# Designing a minibinder against profilin

The starting design is an 89-residue helical minibinder that lays its second helix across profilin from Carpediemonas membranifera.

Target sequence: MSWQEYVDVQLLSTGTLRHAAILGHAGDVWATSNGFNIDQAEIAKIIKGHDDFSILQTGGLTLNGMKYTFIRGDDKTLYMKKLTNGVFLRKTQQAIIVGVHDDQQVPEPAALTVAKLGDYLESVGY

Starting binder sequence: DKKIEDMDDDEFLEFLKKLLKRVKNSKKYDNESIKRWFLFLIIDELYEYSKNSPDLSKYRDFLQSLYSDDNFSDEDFDEIIEFLEKLID

Structure prediction before any mutation:
């Protein structure tokens, strides 16, 4: 399965996410949904934010033209919001899975969709 | 989701019933990490509602304490279930 097939099938086709992407820790985009553009400065901030929440707590994070505020994080996953729009950022060994839900989508299924792919990638060394 | 300050009594009751179903379903999940994310997300929605609605404003301090908790337990699921059940009744 290609990286774009992971985005299209494992993430988007669930109906739980408006946008999705898979990023490498080197600051590269492995795959992204149509119309969802993440630049290298944004990727770098995501990577640093997983190591130090204060970066995101202080400055937020702009993704695809929308600025999100830090809400909660643990050792694997960050959640950030703009009103009822949200983004889950799941870190794995080699990747970061980005899942955006909108106000028509319930956050729990979105969290599960991102976590399921993240757990799978981790289990196979990614 | 419809803005909470726009809800009539019947709409507010349906909102609570949907949240209760979500908490009960989340409690059954067998992965503890994602299960606790689910509870946090439900509390976040309740706490946001409490900021803008007189129906829940008297519970805001209670909801804020749950929202601020970094470590949810199984007792926290039961506490939220009981809270919602009392509001529905």
């Amino acid at each position: 399965m290609s990286w774009q097939e992971y985005v299209d099938v494992q993430l988007l086709s669930t109906g739980t996410l408006r946008h999705a992407a898979i990023l490498g820790h080197a600051g590269d985009v492995w795959a992204t949904s149509n119309g969802f553009n993440i630049d290298q400065a944004e990727i770098a901030k995501i990577i640093k934010g997983h190591d130090d929440f204060s970066i995101l707590q202080t400055g937020g994070l702009t993704l695809n033209g929308m600025k999100y505020t830090f809400i909660r994080g643990d050792d694997k996953t960050l959640y950030m919001k703009k009103l009822t729009n949200g983004v889950f950022l799941r870190k794995t060994q080699q990747a970061i899975i980005v899942g955006v839900h909108d106000d028509q989508q319930v956050p729990e299924p979105a969290a599960l969709t991102v976590a399921k792919l993240g757990d799978y990638l981790e289990s196979v060394g990614y | 989701d419809k803005k909470i300050e726009d809800m009539d009594d019947d709409e507010f009751l349906e909102f609570l019933k949907k949240l209760l179903k979500r908490v009960k379903n989340s409690k059954k999940y067998d992965n503890e990490s994602i299960k606790r994310w689910f509870l946090f997300l439900i509390i976040d929605e309740l706490y946001e509602y409490s900021k803008n609605s007189p129906d829940l404003s008297k519970y805001r301090d209670f909801l804020q304490s749950l929202y601020s908790d970094d470590n949810f337990s199984d007792e926290d699921f039961d506490e939220i279930i009981e809270f919602l059940e009392k509001l529905i009744d």

Binder Trp37 and Leu41 rest on the target's strand residues Tyr79 and Phe88, while binder Phe38 lies against a target helix at Glu108 and Leu112. Two salt bridges flank this core: binder Arg22 to target Glu108, and binder Asp44 to target Lys81. All structures and outcomes here are computed predictions, untested by experiment.

Every substitution is in the binder, and each trial builds on the running best.

## Trial 1

Problem: What do p.Ser33Glu and p.Glu48Asp, both in helix 2, do?

Solution: The design ranks better, and both are carried forward. Ser33 only grazed target Asp74; Glu33 forms a salt bridge with target Lys76, despite nearby Asp74 and Asp75. Asp48 turns a marginal contact with target Lys81 into a salt bridge, and binder Asp70 gains one with target Arg72. Charge pairing probably helps, though neither substitution is isolated.

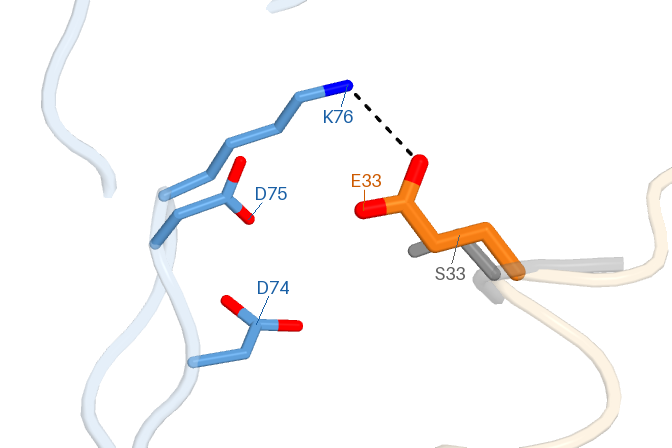
Position 33 in p.Ser33Glu, old side chain gray and new orange, with target Asp74, Asp75 and Lys76 in blue. Each close-up shows one of several predicted models, with close polar atoms joined by dashes; the discussion ignores those that don't recur across predictions.

## Trial 2

Problem: Can p.Arg22Tyr in helix 1 work with p.Glu45Lys in helix 2?

Solution: The pair ranks far worse. Arg22 lay against target Val106 and paired with Glu108; neutral Tyr22 merely brushes Val106. Lys45 takes up a bridge to Glu108, but binder Asp70 loses its own. Supplying the positive charge from elsewhere apparently does not compensate.

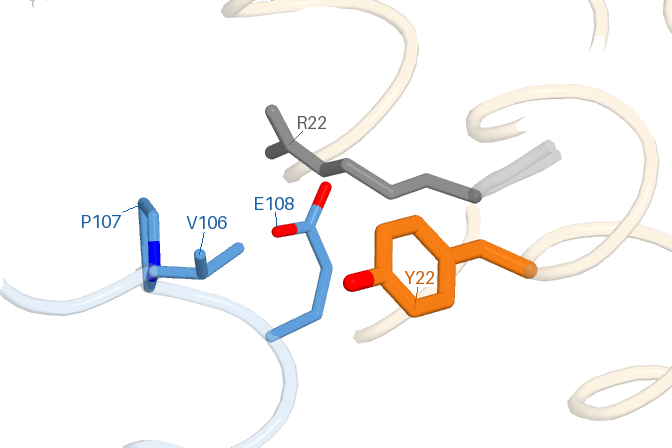
The p.Arg22Tyr site with target Val106, Pro107 and Glu108.

## Trial 3

Problem: What about p.Arg22Val with the loop substitution p.Asn71Asp?

Solution: The modelled interface deteriorates sharply. Val22 touches target Glu108 but cannot pair with its charge. Binder position 71 makes no lasting contact either way, so suspicion falls on losing arginine.

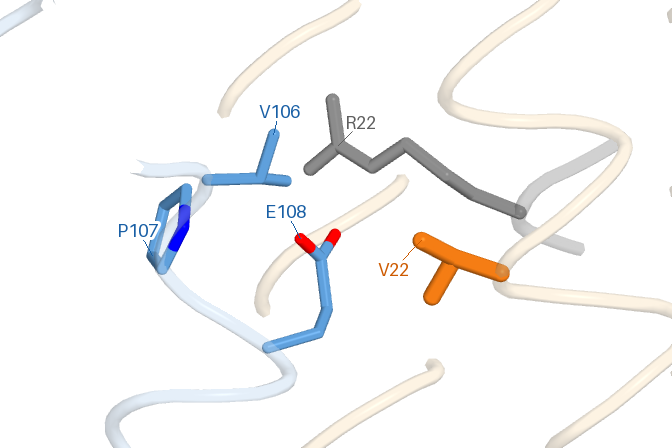
The p.Arg22Val site with target Val106, Pro107 and Glu108.

## Trial 4

Problem: How does p.Glu33Tyr fare alongside p.Phe77Val in helix 4?

Solution: The calculation favors the pair, which joins the running best. Tyr33 gives up the salt bridge to target Lys76 but lies against it and hydrogen-bonds to Asp74. A neutral ring plausibly suits this mixed-charge loop by avoiding repulsion. Binder Asp1 also reaches target Thr84 and Asp103, while binder Tyr29 and Ile34 loosen from Leu112. Val77 stays off the target, though it may contribute indirectly.

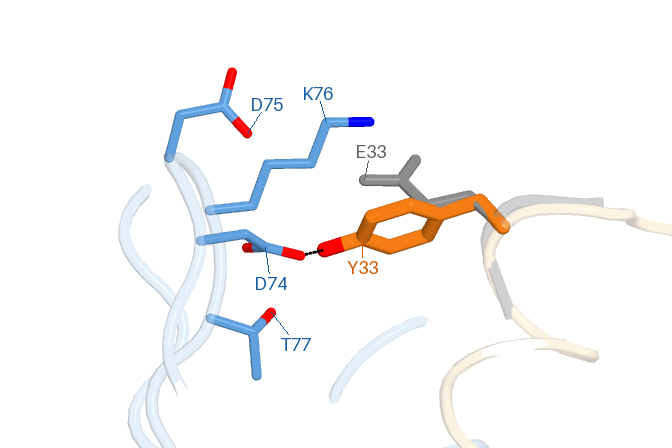
The p.Glu33Tyr site with target Asp74, Asp75, Lys76 and Thr77.

## Trial 5

Problem: Do p.Asp1Ser and p.Lys3Pro matter at the N-terminus?

Solution: They are predicted to be harmless, leaving the running best unchanged. Ser1 trades the hydrogen bond to target Thr84 for a backbone one to Asp103, and removes a like-charge pairing. Position 3 remains out of contact. The Thr84 bond seems dispensable.

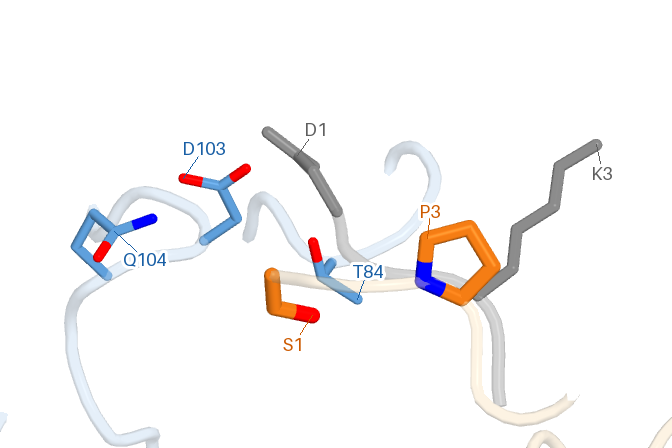
The p.Asp1Ser and p.Lys3Pro sites with target Thr84, Asp103 and Gln104, the old binder overlaid on the new pose.

## Trial 6

Problem: What follows from the loop substitutions p.Asp6Glu and p.Asp55Phe?

Solution: The design ranks worse. Neither position holds the target before or after, although binder Asp1 loses its contacts and Tyr29 regains target Leu112. The contacts offer no clear explanation.

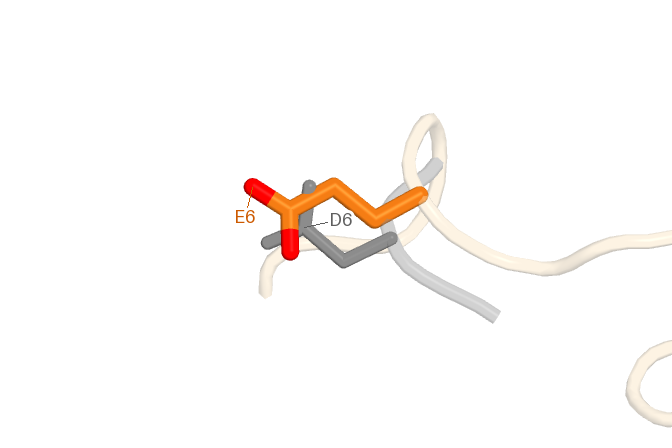
The p.Asp6Glu site, with no target residue near enough to draw.

## Trial 7

Problem: What if p.Asp1Ser accompanies p.Asp44Asn in helix 2?

Solution: This combination is disfavored. Asn44 reduces the salt bridge with target Lys81 to a hydrogen bond, and Ser1 only skims the target. Since Ser1 was tolerated in trial 5, the missing charge at 44 is the likelier cause.

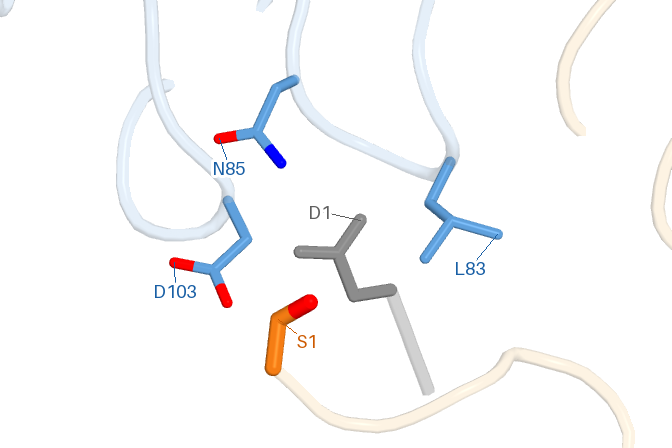
The p.Asp1Ser site with target Leu83, Asn85 and Asp103, the old binder overlaid on the new pose.

## Trial 8

Problem: How do p.Ile34Leu in helix 2 and p.Tyr67Ala in helix 3 compare with the running best?

Solution: They rank about the same and are not kept. Leu34, like isoleucine, just grazes target Leu112 and Ala115, while Ala67 drops a faint contact with Ile71. Both positions appear peripheral.

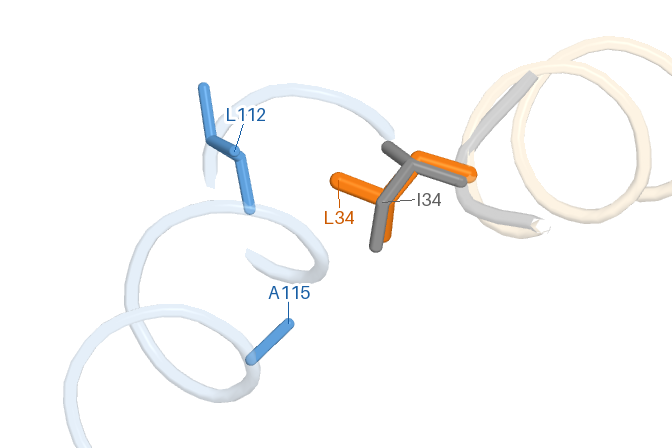
The p.Ile34Leu site with target Leu112 and Ala115.

## Trial 9

Problem: What comes of p.Asp1Arg with p.Ser26Thr in helix 1?

Solution: The modelled interface deteriorates. Arg1 could in principle pair with target Asp103, but hardly reaches it and loses the Thr84 bond. Thr26 loses serine's slight contact with target Glu108. Neither loss clearly explains the result.

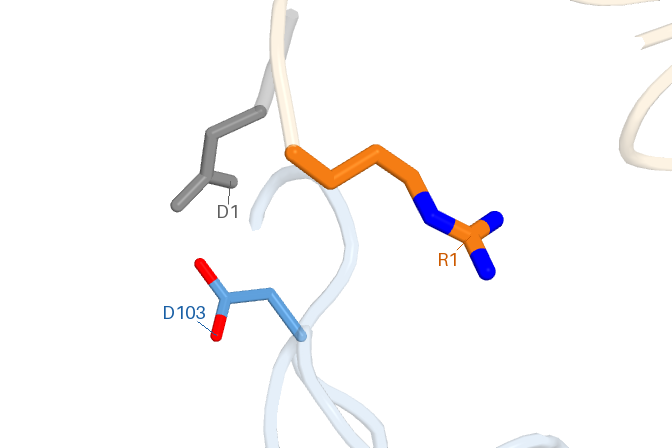
The p.Asp1Arg site with target Asp103, the old binder overlaid on the new pose.

## Trial 10

Problem: How does the binder take p.Asp1Gln and the loop substitution p.Tyr29Lys?

Solution: It ranks far worse. Gln1 leaves target Thr84 and Asp103 for Leu83, and Lys29 loses tyrosine's light touch on Leu112. These changes look too small for the drop; the ring may support the binder's own structure.

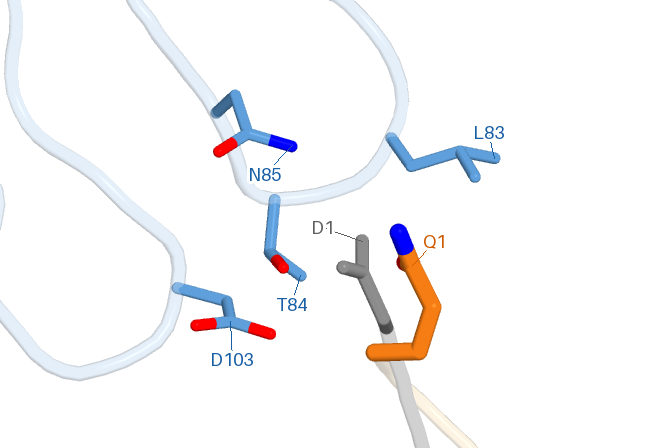
The p.Asp1Gln site with target Leu83, Thr84, Asn85 and Asp103.

## Trial 11

Problem: And p.Asp1Gln with p.Phe38Tyr in helix 2?

Solution: The calculation strongly disfavors them. Tyr38 keeps target Glu108 but loses Leu112, perhaps because its hydroxyl fits poorly by a hydrophobic patch. Gln1 touches target Asp103 without bonding to Thr84 and may share the responsibility.

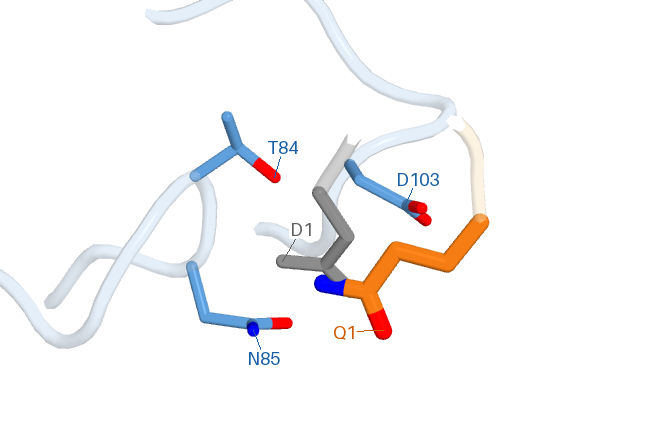
The p.Asp1Gln site with target Thr84, Asn85 and Asp103, the old binder overlaid on the new pose.

## Trial 12

Problem: What happens with p.Tyr33Thr and p.Phe40Pro in helix 2?

Solution: The design ranks far worse, with no reliable placement on the target. The two rings had covered target Asp74 and Lys76, and Ile71 and Arg72, respectively. Both are removed, and proline probably distorts the helix too.

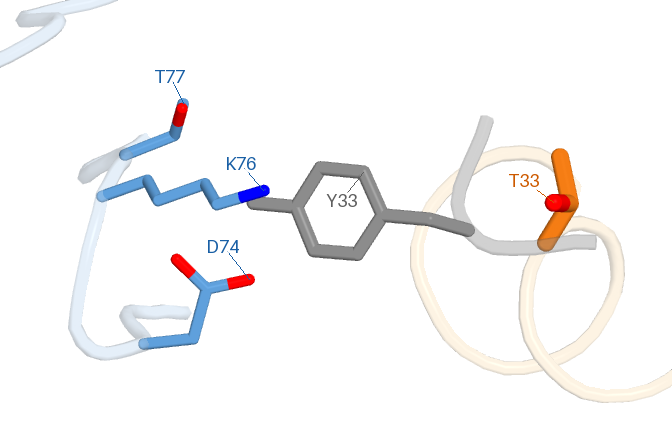
The p.Tyr33Thr site with target Asp74, Lys76 and Thr77, the variant overlaid on the earlier pose.

## Trial 13

Problem: What is the effect of p.Tyr33Lys with p.Trp37His, one turn along?

Solution: They are predicted to be very harmful, and the pose becomes uncertain. Trp37 spanned target Arg72, Thr77, Tyr79 and Phe88 and, like Tyr33, hydrogen-bonded to Asp74. Histidine is probably too small for that space, and Lys33 may repel target Lys76.

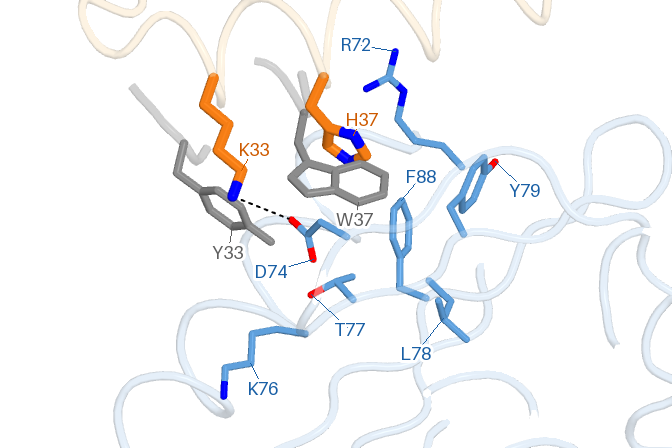
The p.Trp37His and p.Tyr33Lys sites with target Arg72, Asp74, Lys76, Thr77, Leu78, Tyr79 and Phe88.

## Trial 14

Problem: Where does p.Phe38Tyr lead when joined by p.Leu41Gln in the same helix?

Solution: The ranking falls steeply, and no dependable pose emerges. Leu41 sat among target Tyr79, Phe88, Pro107 and Glu108, with Phe38 alongside. Adding polar groups to this largely hydrophobic core is likely costly.

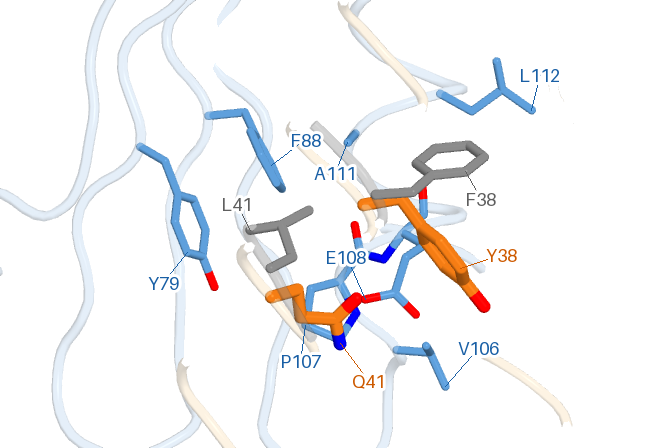
The p.Leu41Gln and p.Phe38Tyr sites with target Tyr79, Phe88, Val106, Pro107, Glu108, Ala111 and Leu112, the variant overlaid on the earlier pose.

## Trial 15

Problem: What do p.Ile42Lys in helix 2 and p.Asp70Asn in a loop bring?

Solution: The pair ranks far worse and cannot be placed with confidence. Ile42 rested against target Glu108, and Asp70 paired with Arg72. Lysine might seem to suit glutamate, but it sacrifices a hydrophobic side chain just as Asn70 sacrifices a charge.

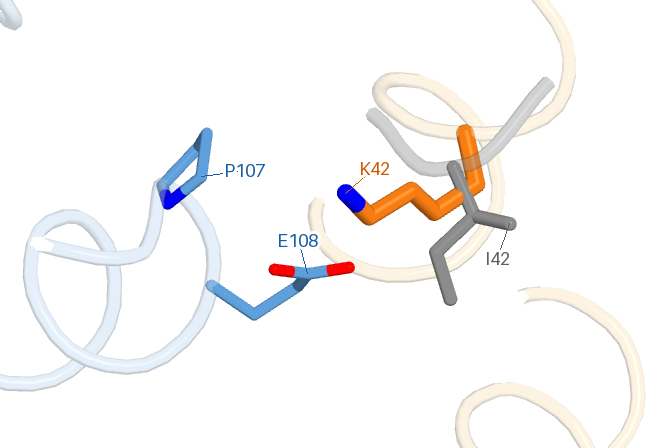
The p.Ile42Lys site with target Pro107 and Glu108.

## Trial 16

Problem: What results from p.Ile34Leu with p.Asp70Ala?

Solution: The ranking is essentially unchanged, and the running best stays. Leu34 again skims target Leu112 and Ala115, while Ala70 abandons the salt bridge to Arg72. That bridge looks optional, which points to Lys42 as the main difficulty in trial 15.

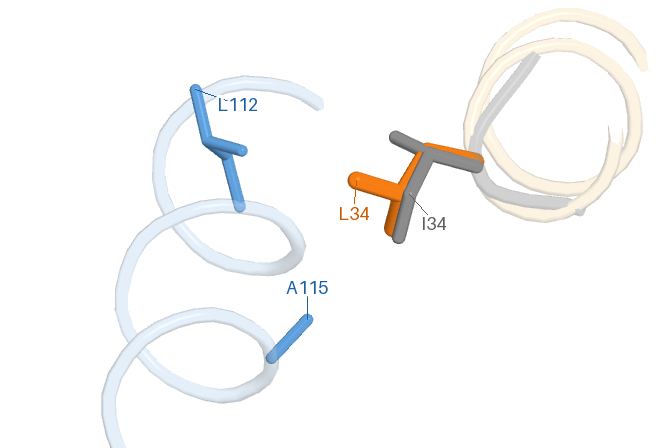
The p.Ile34Leu site with target Leu112 and Ala115.

## Trial 17

Problem: How do the aromatic exchanges p.Tyr29Trp and p.Phe40Tyr fare?

Solution: They are strongly disfavored, leaving the pose unresolved. Tyr29 had brushed target Leu112, and Phe40 lay on Ile71 and Arg72. Extra bulk or the new hydroxyl may interfere, but the two cannot be separated.

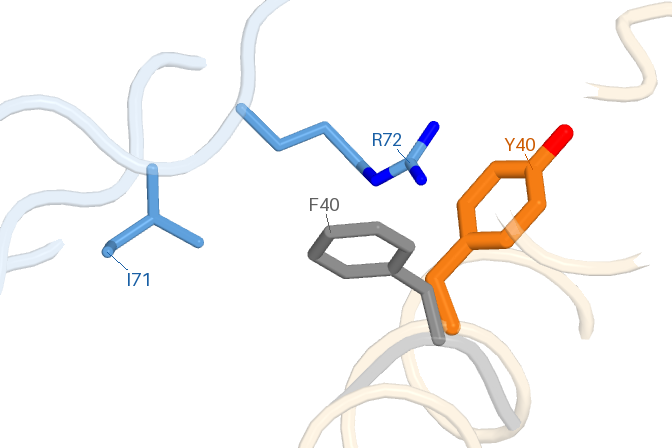
The p.Phe40Tyr site with target Ile71 and Arg72.

## Trial 18

Problem: What of p.Arg22Lys combined with p.Tyr67Trp?

Solution: This ranks far worse, without a trustworthy pose. Lysine keeps the charge but may lack arginine's reach and forked hydrogen bonding toward target Glu108. Alternatively, bulky Trp67 may disturb a position that only grazed target Ile71 and tolerated alanine.

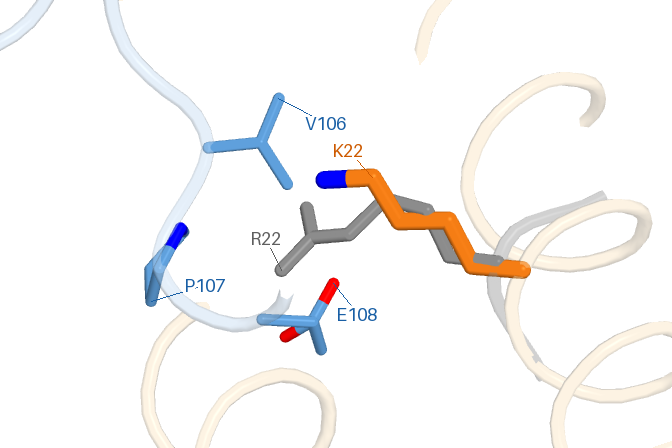
The p.Arg22Lys site with target Val106, Pro107 and Glu108, the variant overlaid on the earlier pose.

## Trial 19

Problem: What do p.Asp1Thr and p.Asp44Tyr do together?

Solution: The design ranks worse. Thr1 leaves the target. Tyr44 lies against target Ile71 and Lys81, but its salt bridge to Lys81 disappears, as does that of binder Asp48. As in trial 7, this lysine seems to prefer an acidic partner.

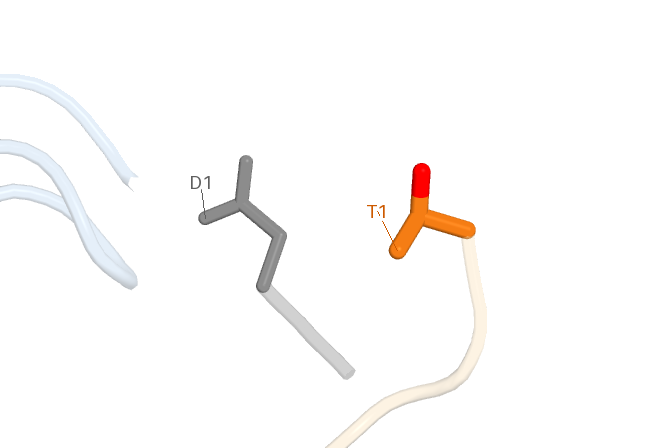
The p.Asp1Thr site with no target residue near enough to draw, the old binder overlaid on the new pose.

## What this target wants

The overall best comes from trial 4 and carries p.Ser33Tyr, p.Glu48Asp and p.Phe77Val. It ranks far better than the start, with a confidently predicted interface.

Final binder sequence: DKKIEDMDDDEFLEFLKKLLKRVKNSKKYDNEYIKRWFLFLIIDELYDYSKNSPDLSKYRDFLQSLYSDDNFSDEDVDEIIEFLEKLID

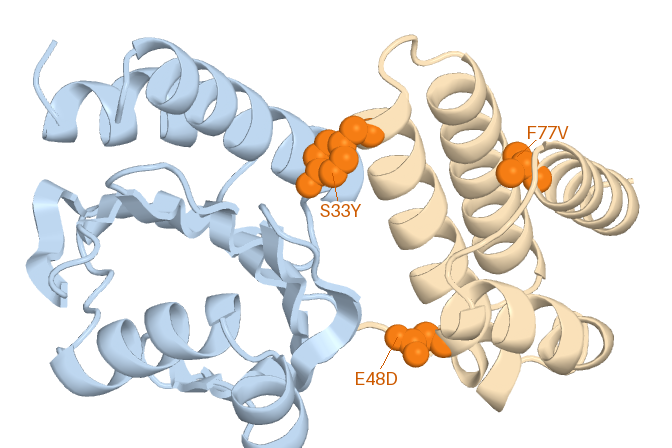
The final complex, target pale blue and binder pale orange, with side chains changed from the start as orange spheres.

The predictions favor a hydrophobic face on binder helix 2: Trp37 and Leu41 over target Tyr79 and Phe88, Phe40 on Ile71 and Arg72, Phe38 against Leu112, and Ile42 against Glu108. Around it, they favor binder Arg22 for target Glu108, Asp44 and Asp48 for target Lys81, and Tyr33 for target Asp74 and Lys76.

Binder positions 34 and 70 tolerate some change, so not every salt bridge is essential. Because substitutions came in pairs, individual roles remain inferences. The calculation disfavors designs that put polar groups or proline into the hydrophobic face, replace Arg22 or Tyr29, or remove the charge at position 44.